Biochemist: The target is the PqqA binding protein from Alphaproteobacteria: MITAQSQPALSRGVKLRFDQAREAWVLLAPERMFALDQPSTEILKLVDGERTVEAISDDLAARFNAPRDVILADVVTFLEDLRQKGAVRS

The starting design is an antibody Fv: VH: EVQLVESGGGVVQPGGSLRLSCVASGFTFSSYSMNWVRQAPGKGLEWVAFVWRYSGFKYYAESVRGRFTISRDDSKNTVFLQMDSLRPEDTAIYYCAKDARGDGFSETANYLDHWGQGTLVTVSS VL: QSALTQPASVSGSPGQSITISCTGTTSDVGNLGFVSWYQQHPGKAPKAIIFDDSKRPSGISNRFSGSKFGNTASLTISGLQAEDEADYYCAADSRSEPVLFGGGTKVTVL

Here is the predicted structure of the unmutated complex.
């Protein structure tokens, strides 16, 4: 379960890449490729196994000039979905 | 079947305010990002605003930044557009449009797969 | 919002094929990302007809096809029919906006 104190990382073999064929940011997994919207891309650029979810959320709340608690809830929910799908580990 | 029904359009004077609503049905509303797209009379489509399915991330066209606010209430399956400081060039049909991408992330890129029929906003004195 | 260029109009006779171009500028938008196409009949809401550059939503005729080469996307309508007379818009992600529309192309069936 992802929490504010988790230090999420991409799962082994999962990479954030710019896909030249689609000319868009994607998340590459060993057997799948996922297209990312802009918020997903911005979150995943900060996922490095060292930043806490709280630190990621503080950065994004400042950049989007948005309430920190709303951004935190969004980031937790998004990363937990990716963890359940096997793309993120914590 | 997916349905999007816009309301709240009308005639307003320059400097006035309106709040548009879009009520959604036929899909899990909380799993999808939502958009407003407008079309001035005789003109093309112009994207206006986006709210992420988790609601904290919002994007606006430069022409409306600081004047319009998008929001959503997932308990009512509704997306809103609060329009303040309205100008004559904001006169348009405003469409609500659903992001095709579902819950989580997808192998399909983003596109607007369902549209409402629109609500007319006229800004004139 | 003006980084996607489409011709103002294209015309053809019934049964012919026509192609509508959509060209991105590299200085303002960067590379043209995933492209979708929308059809709009007069007085009606737009409807998606192509996504992911070349895929068709369920229920869309295979007479509509999409492609992309370099910074130009193309929509081809084969076997042109009277009901294809409409406005057509390309759309793509940009660096700064989740959706950017082209100016639109009016298709006339002669």
């Amino acid at each position: 379960m992802i929490t504010a104190q988790s230090q999420p990382a991409l799962s082994r073999g999962v990479k954030l890449r710019f896909d030249q064929a689609r000319e868009a940011w994607v998340l590459l997994a060993p057997e799948r490729m996922f297209a990312l919207d802009q918020p997903s891309t911005e979150i995943l650029k900060l996922v490095d196994g060292e930043r806490t979810v709280e630190a990621i959320s503080d950065d994004l709340a400042a950049r989007f000039n948005a309430p920190r608690d709303v951004i935190l809830a969004d980031v937790v929910t998004f990363l937990e979905d990716l963890r359940q799908k096997g793309a993120v580990r914590s | 079947e997916v349905q999007l029904v816009e309301s709240g359009g009308g005639v307003v004077q320059p400097g006035g305010s309106l709040r548009l609503s879009c009520v959604a049905s036929g899909f899990t509303f909380s799993s999808y990002s939502m958009n407003w797209v407008r079309q001035a009379p005789g003109k093309g489509l112009e994207w206006v605003a986006f709210v992420w399915r988790y609601s904290g991330f919002k994007y606006y066209a430069e022409s409306v930044r600081g004047r319009f606010t998008i929001s959503r209430d997932d308990s009512k399956n509704t997306v809103f557009l609060q329009m303040d400081s309205l100008r004559p060039e904001d006169t348009a049909i405003y469409y609500c449009a659903k992001d095709a991408r579902g819950d989580g992330f997808s192998e399909t890129a983003n596109y607007l797969d369902h549209w409402g029929q629109g609500t007319l906003v006229t800004v004139s004195s | 919002q003006s980084a996607l260029t489409q011709p103002a109009s294209v015309s053809g006779s019934p049964g012919q094929s026509i192609t509508i171009s959509c060209t991105g500028t590299t200085s303002d938008v960067g590379n043209l990302g995933f492209v979708s196409w929308y059809q709009q009949h007069p007085g009606k809401a737009p409807k998606a007809i192509i996504f992911d550059d070349s895929k068709r939503p369920s229920g869309i005729s295979n007479r509509f096809s999409g492609s992309k080469f370099g910074n130009t996307a193309s929509l081809t309508i084969s076997g042109l029919q009277a009901e294809d007379e409409a406005d057509y818009y390309c759309a793509a992600d940009s660096r700064s906006e989740p959706v950017l529309f082209g100016g639109g192309t009016k298709v006339t069936v002669l």

How does it sit on the target?

Structural biologist: All the structures and binding changes here are computed, not measured. Numbering runs sequentially along each chain, rather than by an antibody scheme.

Heavy CDR2 lays Phe50, Trp52, Tyr54, Phe57 and Tyr59 across a helical surface that includes target Pro39, Ile43, Phe64 and Phe78, bordered by the acidic Asp37 and Asp74. Heavy CDR3 runs beside target Phe34 to Asp37 and reaches Leu82. The light chain touches target Arg22 to Ala24 and hydrogen bonds to target Gln38.

Biochemist: What happens with heavy phenylalanine 50 to histidine plus light glycine 33 to serine?

Structural biologist: Predicted affinity is lower. Heavy Phe50 rests on target Pro39, a contact the more polar histidine does not keep. Light Ser33 gains a hydrogen bond to the backbone of target Arg22, while light Ser94 loses its bond to target Gln38. The losses seem to outweigh the gain, and the start remains the working design.

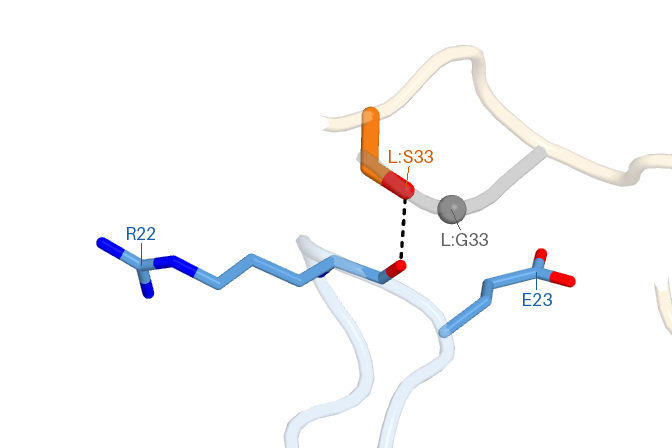
Light glycine 33 to serine beside target Arg22 and Glu23, with the old side chain gray, the new one orange and target residues blue. Only one of the repeated predictions is pictured each time, with dashes for its possible hydrogen bonds; only those that persist from model to model count as bonds in the text.

Biochemist: And heavy tyrosine 54 to histidine with heavy tyrosine 59 to leucine?

Structural biologist: That pair is predicted to diminish binding sharply. Heavy Tyr54 lies against target Asp74, Thr77 and Phe78, and heavy Tyr59 against target Gln38, Pro39 and Phe64. Smaller side chains may cover these surfaces poorly, but the variant has no reliable placement to confirm that.

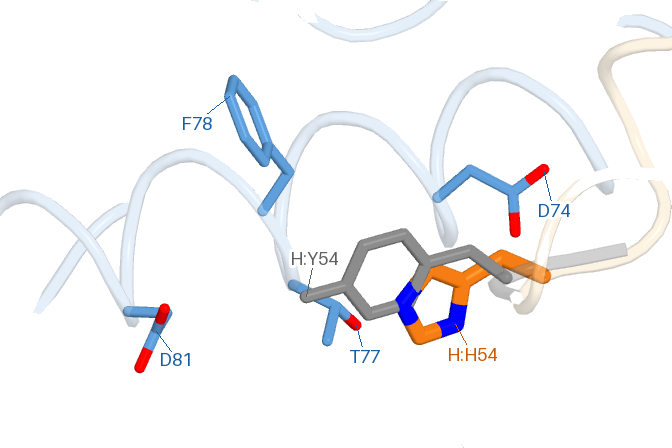
Heavy tyrosine 54 to histidine, with target Asp74, Thr77, Phe78 and Asp81.

Biochemist: What about heavy tyrosine 54 to glutamate and light glycine 33 to aspartate?

Structural biologist: Predicted affinity is far lower, and the new contacts are uncertain. In the working design, heavy Tyr54 adjoins target Asp74 and light Gly33 grazes target Arg22 and Glu23. Each mutation could therefore put an acid beside an acid, on top of the lost ring.

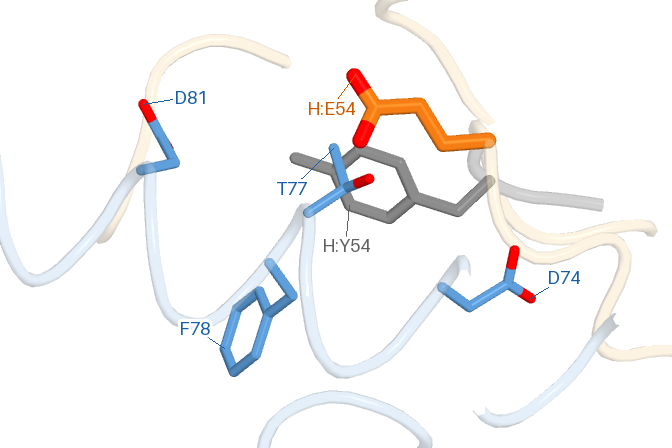
Heavy tyrosine 54 to glutamate, laid onto the earlier pose, near target Asp74, Thr77, Phe78 and Asp81.

Biochemist: Heavy phenylalanine 50 to leucine, together with heavy serine 55 to threonine?

Structural biologist: This variant has lower predicted affinity. Heavy Thr55 adds a backbone hydrogen bond to target Asp74, which the serine only brushes. However, heavy Leu50 loses target Pro39, and light Ser94 and Glu97 release target Gln38. Hydrophobicity alone may not replace the ring's reach.

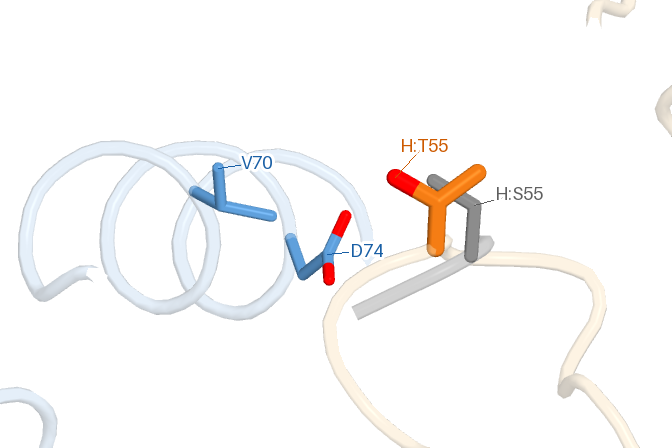
Heavy serine 55 to threonine, with target Val70 and Asp74.

Biochemist: How about heavy phenylalanine 50 to isoleucine and heavy phenylalanine 105 to leucine?

Structural biologist: Together they are predicted to diminish binding greatly. Two rings go at once: heavy Phe50 from target Pro39, and heavy Phe105 from target Phe34, Leu82, Lys85 and Ala87. No dependable structure emerges, and this variant cannot separate the two effects.

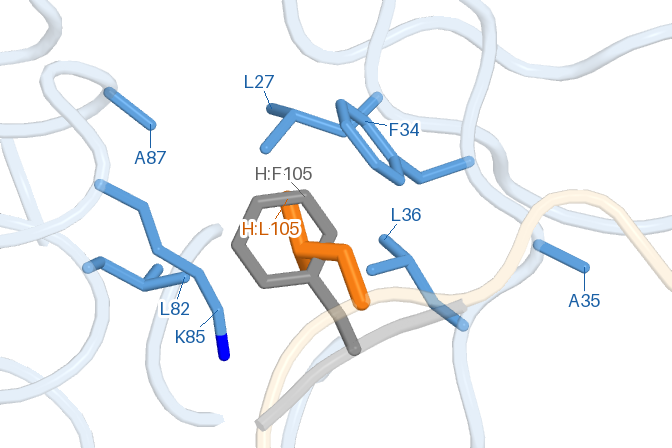
Heavy phenylalanine 105 to leucine, among target residues including Leu27, Phe34, Leu82 and Ala87.

Biochemist: What does heavy glycine 104 to tyrosine do alongside light leucine 32 to serine?

Structural biologist: Predicted affinity is about the same, so neither is kept. Where glycine has no stable contact, heavy Tyr104 packs against target Phe78, Asp81 and Leu82, and hydrogen bonds to Asp81 and the Asp37 backbone. Light residue 32 merely shifts a glancing touch from target Glu23 to Arg22. The contacts don't explain why nothing is gained.

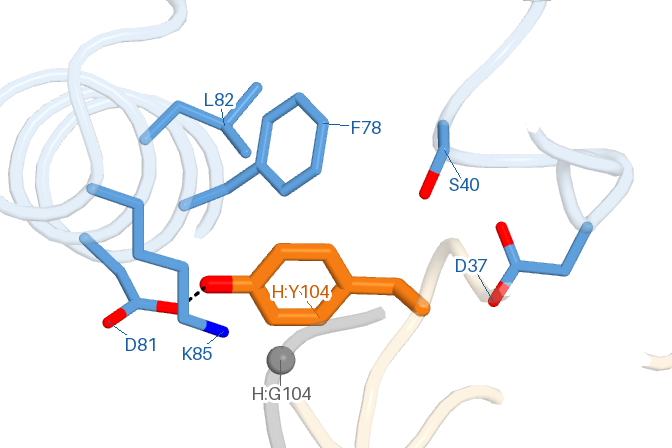
Heavy glycine 104 to tyrosine, with the old binder laid onto the new pose, near target Asp37, Phe78, Asp81 and Leu82.

Biochemist: And heavy arginine 53 to methionine with heavy phenylalanine 105 to glutamate?

Structural biologist: Predicted affinity is much lower. Heavy residue 53 makes only marginal contact either way, but heavy Glu105 abandons the patch around target Phe34 and Leu82, plausibly because burying a charge there is costly. Heavy Ser106 replaces heavy Glu107 against target Phe34 and bonds to target Arg32, apparently without compensating.

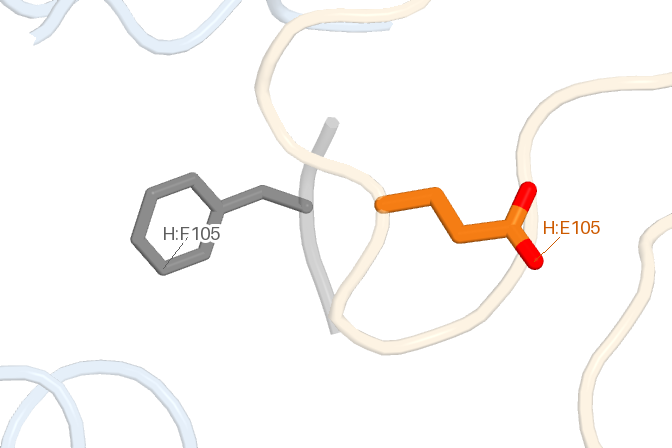
Heavy phenylalanine 105 to glutamate, with the old binder laid onto the new pose and no target residue close enough to draw.

Biochemist: What about heavy tryptophan 52 to asparagine alone?

Structural biologist: It is predicted to diminish binding. The tryptophan does two jobs, hydrogen bonding to target Asp37 while covering target Pro39, Ile43 and Phe78. Asparagine bonds to target Asp74 instead, heavy Gly104 gains backbone bonds to target Asp37 and Ser40, and heavy Tyr54 leaves target Phe78. Extra hydrogen bonds seem a poor substitute for the indole's packing.

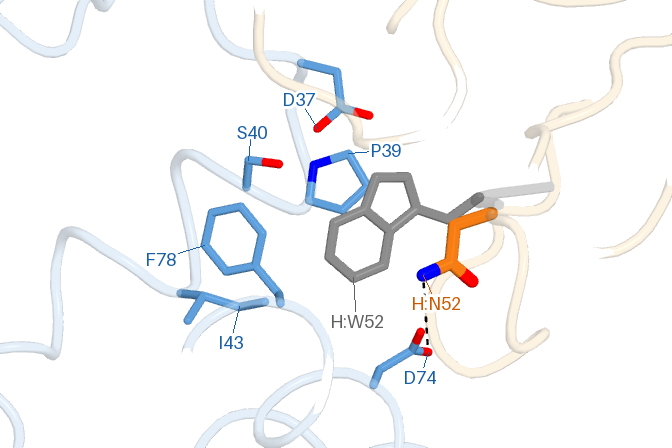
Heavy tryptophan 52 to asparagine, with target Asp37, Pro39, Ile43, Asp74 and Phe78.

Biochemist: Light asparagine 31 to aspartate, plus light serine 94 to threonine?

Structural biologist: Affinity is predicted to be lower. Light Thr94 preserves the backbone bond to target Gln38, whereas light Asp31 loses the asparagine's contact with target Glu23. Repulsion between the acids is plausible, though neither mutation is isolated.

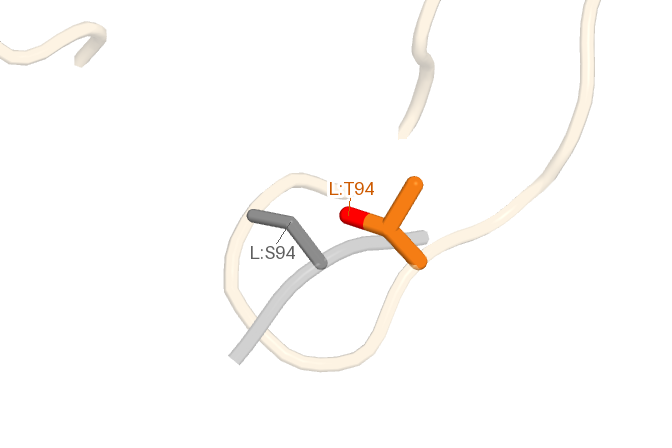
Light serine 94 to threonine, with no target residue near enough to draw.

Biochemist: What comes of heavy arginine 101 to glutamine and light glycine 30 to arginine?

Structural biologist: The pair is predicted to boost binding and enters the working design. Heavy Gln101 gives up the arginine's packing along target Ala35 to Asp37 and its bonds to the backbone there, while light Arg30 only grazes target Glu23. Meanwhile, heavy Arg53 forms a salt bridge with target Asp37. Removing one arginine may let another pair with that acid, but either mutation could be responsible.

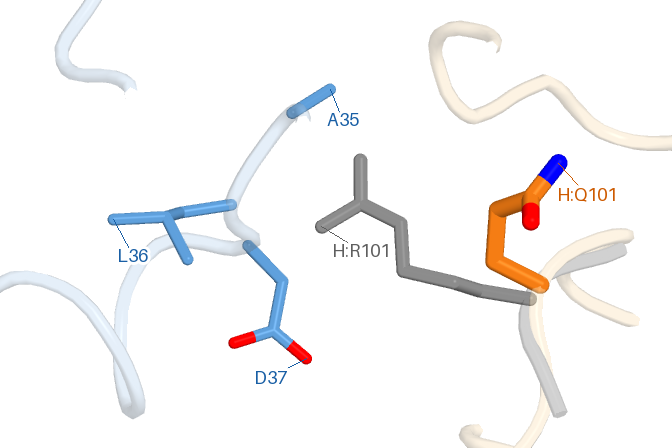
Heavy arginine 101 to glutamine, with target Ala35, Leu36 and Asp37.

Biochemist: From there, heavy phenylalanine 57 to glutamine?

Structural biologist: Predicted affinity is far lower. The ring sits among target Pro39, Ile43, Leu60, Phe64, Ile71 and Asp74, a mostly nonpolar pocket. Glutamine keeps only Pro39 and Phe64, adding a hydrogen bond to the Pro39 backbone, and light Ser94 and Glu97 lose target Gln38. A polar amide appears to fill this pocket badly.

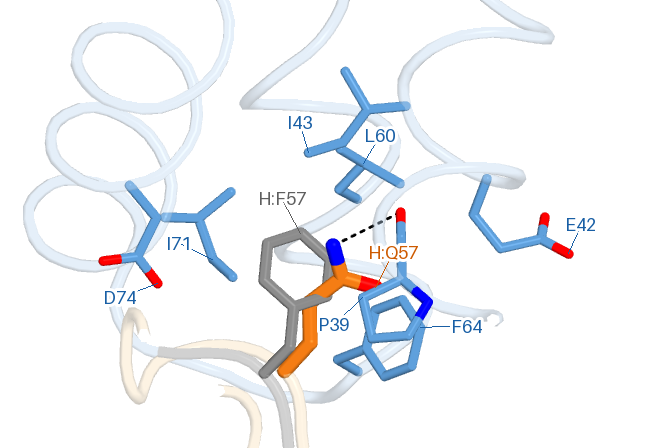
Heavy phenylalanine 57 to glutamine, with target Pro39, Ile43, Leu60, Phe64 and Ile71.

Biochemist: And heavy tryptophan 52 to threonine with heavy phenylalanine 57 to isoleucine?

Structural biologist: They are predicted to diminish binding severely, and the variant cannot be placed with confidence. The original rings both lean on target Pro39 and Ile43. Short, branched side chains probably cannot span the same surface, even when one is hydrophobic.

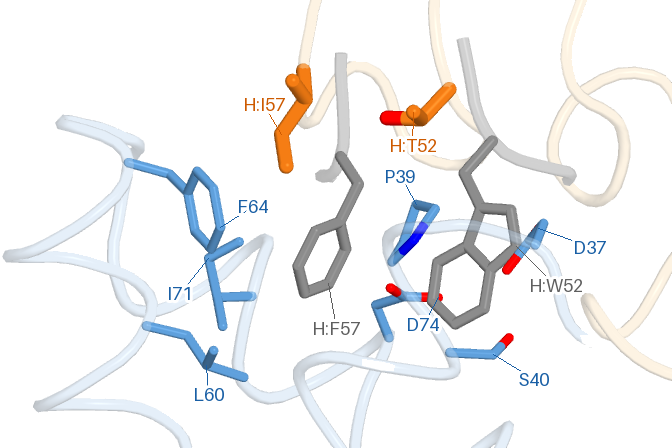
Heavy phenylalanine 57 to isoleucine and tryptophan 52 to threonine, with target Asp37, Pro39, Leu60, Phe64 and Ile71.

Biochemist: What about light proline 98 to leucine?

Structural biologist: Predicted affinity is essentially unchanged, and the proline stays. Leucine packs against target Gln38, which proline hardly reaches, but the backbone bonds from light Ser94 and Glu97 to that glutamine disappear. It looks like an even trade.

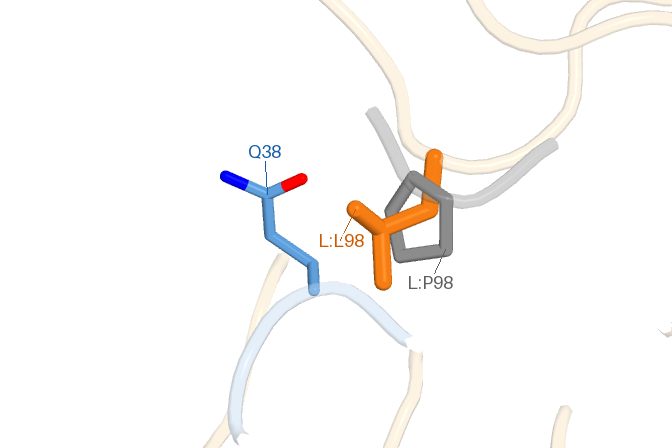
Light proline 98 to leucine, beside target Gln38.

Biochemist: Heavy phenylalanine 50 to lysine, with light glycine 33 to histidine?

Structural biologist: That gives lower predicted affinity. Light His33 makes fuller contact than glycine with target Arg22 and Glu23, but heavy Lys50 loses target Pro39, and the light chain's bonds to target Gln38 go too. Every variant replacing heavy Phe50 fares worse, suggesting that its flat, nonpolar ring suits the proline, although each carries a second mutation.

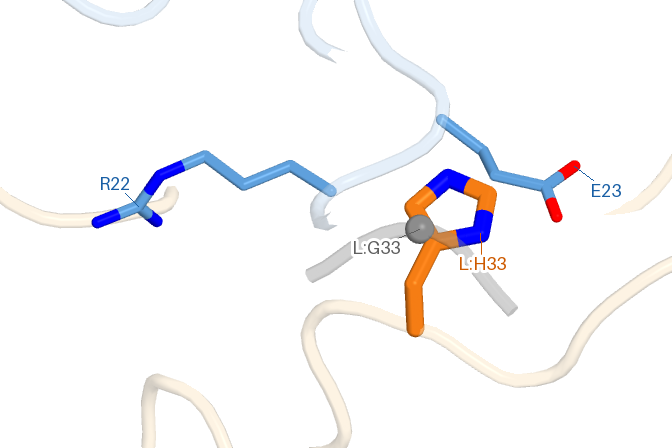
Light glycine 33 to histidine, with target Arg22 and Glu23.

Biochemist: How does heavy phenylalanine 57 to arginine fare?

Structural biologist: Its predicted affinity is much lower. There is no trustworthy structure to inspect, but the pocket lined by target Ile43, Leu60, Phe64 and Ile71 would offer little compensation for stripping water from a charged group. That agrees with the glutamine result.

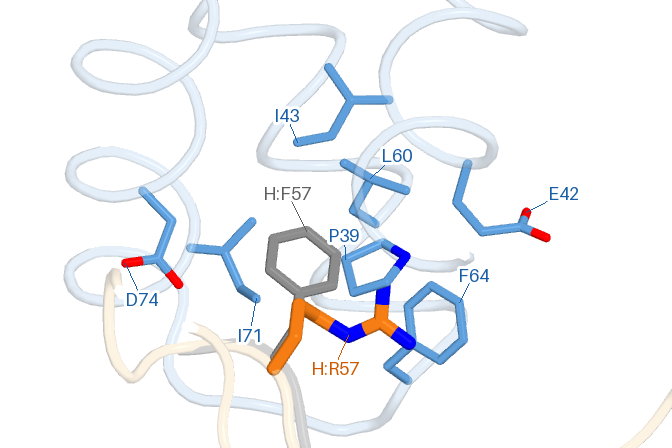
Heavy phenylalanine 57 to arginine, with target Pro39, Ile43, Leu60, Phe64 and Ile71.

Biochemist: And heavy phenylalanine 105 to leucine by itself?

Structural biologist: It is predicted to boost binding and joins the working design. The phenylalanine by now touches target Leu27, Phe34, Leu82 and Ala87, and leucine keeps all but Ala87. Heavy Gln101 gains a hydrogen bond to the target Ala35 backbone, and the heavy Gly104 backbone bonds to target Asp81. A smaller hydrophobe may let the loop settle. This also points toward heavy Ile50 as the problem in the earlier pairing, though the background differs.

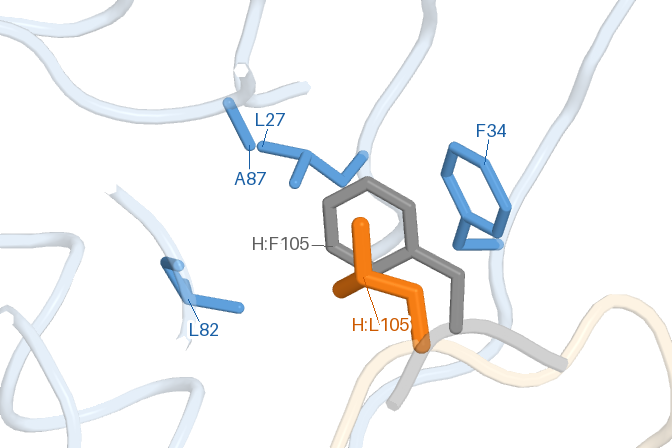
Heavy phenylalanine 105 to leucine, with target Leu27, Phe34, Leu82 and Ala87.

Biochemist: What about heavy tyrosine 59 to valine and light glycine 33 to tryptophan?

Structural biologist: Affinity is predicted to be far lower. Heavy Val59 loses target Pro39 and Phe64 and scarcely reaches Gln38. Light Trp33 packs against target Arg22, and heavy Trp52 against target Asp37, but heavy Gln101 and light Ser94 and Glu97 lose their hydrogen bonds. As with leucine at heavy position 59, the missing ring is a likely but unproven cause.

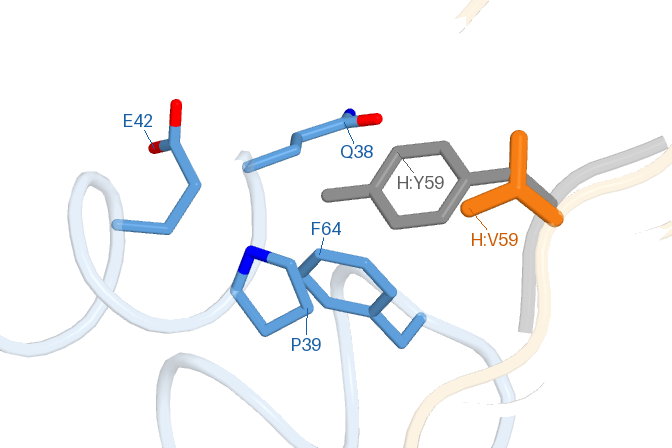
Heavy tyrosine 59 to valine, with target Gln38, Pro39, Glu42 and Phe64.

Biochemist: And heavy glycine 104 to aspartate with heavy leucine 112 to phenylalanine?

Structural biologist: Predicted affinity is higher, and both are kept. Heavy Asp104 trades glycine's backbone bond for packing against target Phe78, Asp81 and Leu82. Target Lys85 gains a salt bridge with heavy Asp103 and contact with heavy Leu105. Against that, both aspartates lie near the acidic target Asp81, heavy Gln101 loses target Ala35, and light Asn31 loses target Glu23. Heavy residue 112 has no stable target contact either way, so any effect is presumably indirect. Since tyrosine at heavy 104 covers the same surface without a gain, the contacts only partly explain this.

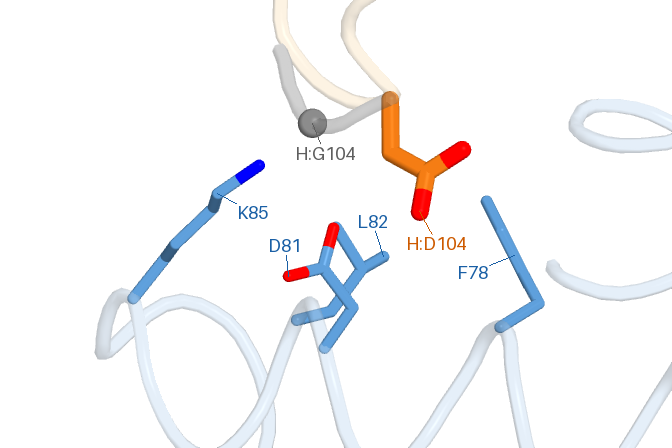
Heavy glycine 104 to aspartate, with target Phe78, Asp81, Leu82 and Lys85.

Biochemist: Which design comes out best overall?

Structural biologist: The working design as it now stands: VH: EVQLVESGGGVVQPGGSLRLSCVASGFTFSSYSMNWVRQAPGKGLEWVAFVWRYSGFKYYAESVRGRFTISRDDSKNTVFLQMDSLRPEDTAIYYCAKDAQGDDLSETANYFDHWGQGTLVTVSS VL: QSALTQPASVSGSPGQSITISCTGTTSDVRNLGFVSWYQQHPGKAPKAIIFDDSKRPSGISNRFSGSKFGNTASLTISGLQAEDEADYYCAADSRSEPVLFGGGTKVTVL

It carries heavy Gln101, Asp104, Leu105 and Phe112, plus light Arg30. Its predicted affinity is far higher than the starting design's, and its interface is modelled with confidence.

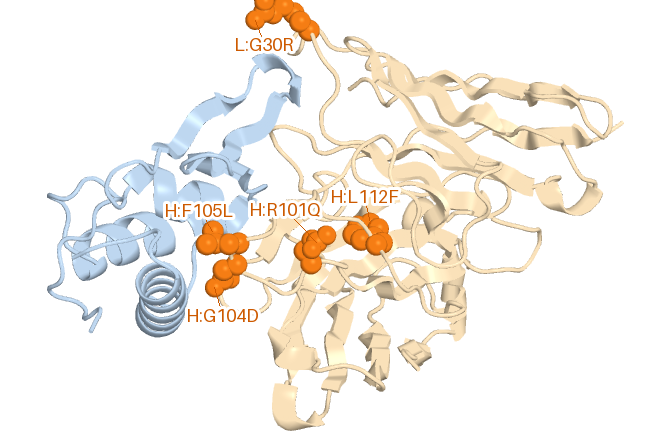
The whole final complex, target pale blue and binder pale orange, with side chains that differ from the start as orange spheres.

Biochemist: So what does this target want from a binder?

Structural biologist: The predictions favor an aromatic heavy CDR2 over the surface around target Pro39, Ile43, Phe64 and Phe78. The evidence is cleanest for heavy Phe57 and Trp52, while support for heavy Phe50, Tyr54 and Tyr59 comes from paired mutations.

Heavy CDR3 has more room for change. Position 105 suits a hydrophobe against target Phe34 and Leu82, with leucine preferred to phenylalanine. Salt bridges from heavy Arg53 to target Asp37 and from heavy Asp103 to target Lys85 accompany predicted gains. The light chain's hydrogen bonds to target Gln38 seem replaceable, since the best design lacks them.

The predictions disfavor shrinking the heavy CDR2 rings or putting polar and charged groups into the nonpolar patches. New acids near target Asp74 or Glu23 also look risky, although one is tolerated near target Asp81. Where an added hydrogen bond comes at the expense of heavy CDR2's aromatic packing, they favor keeping the packing.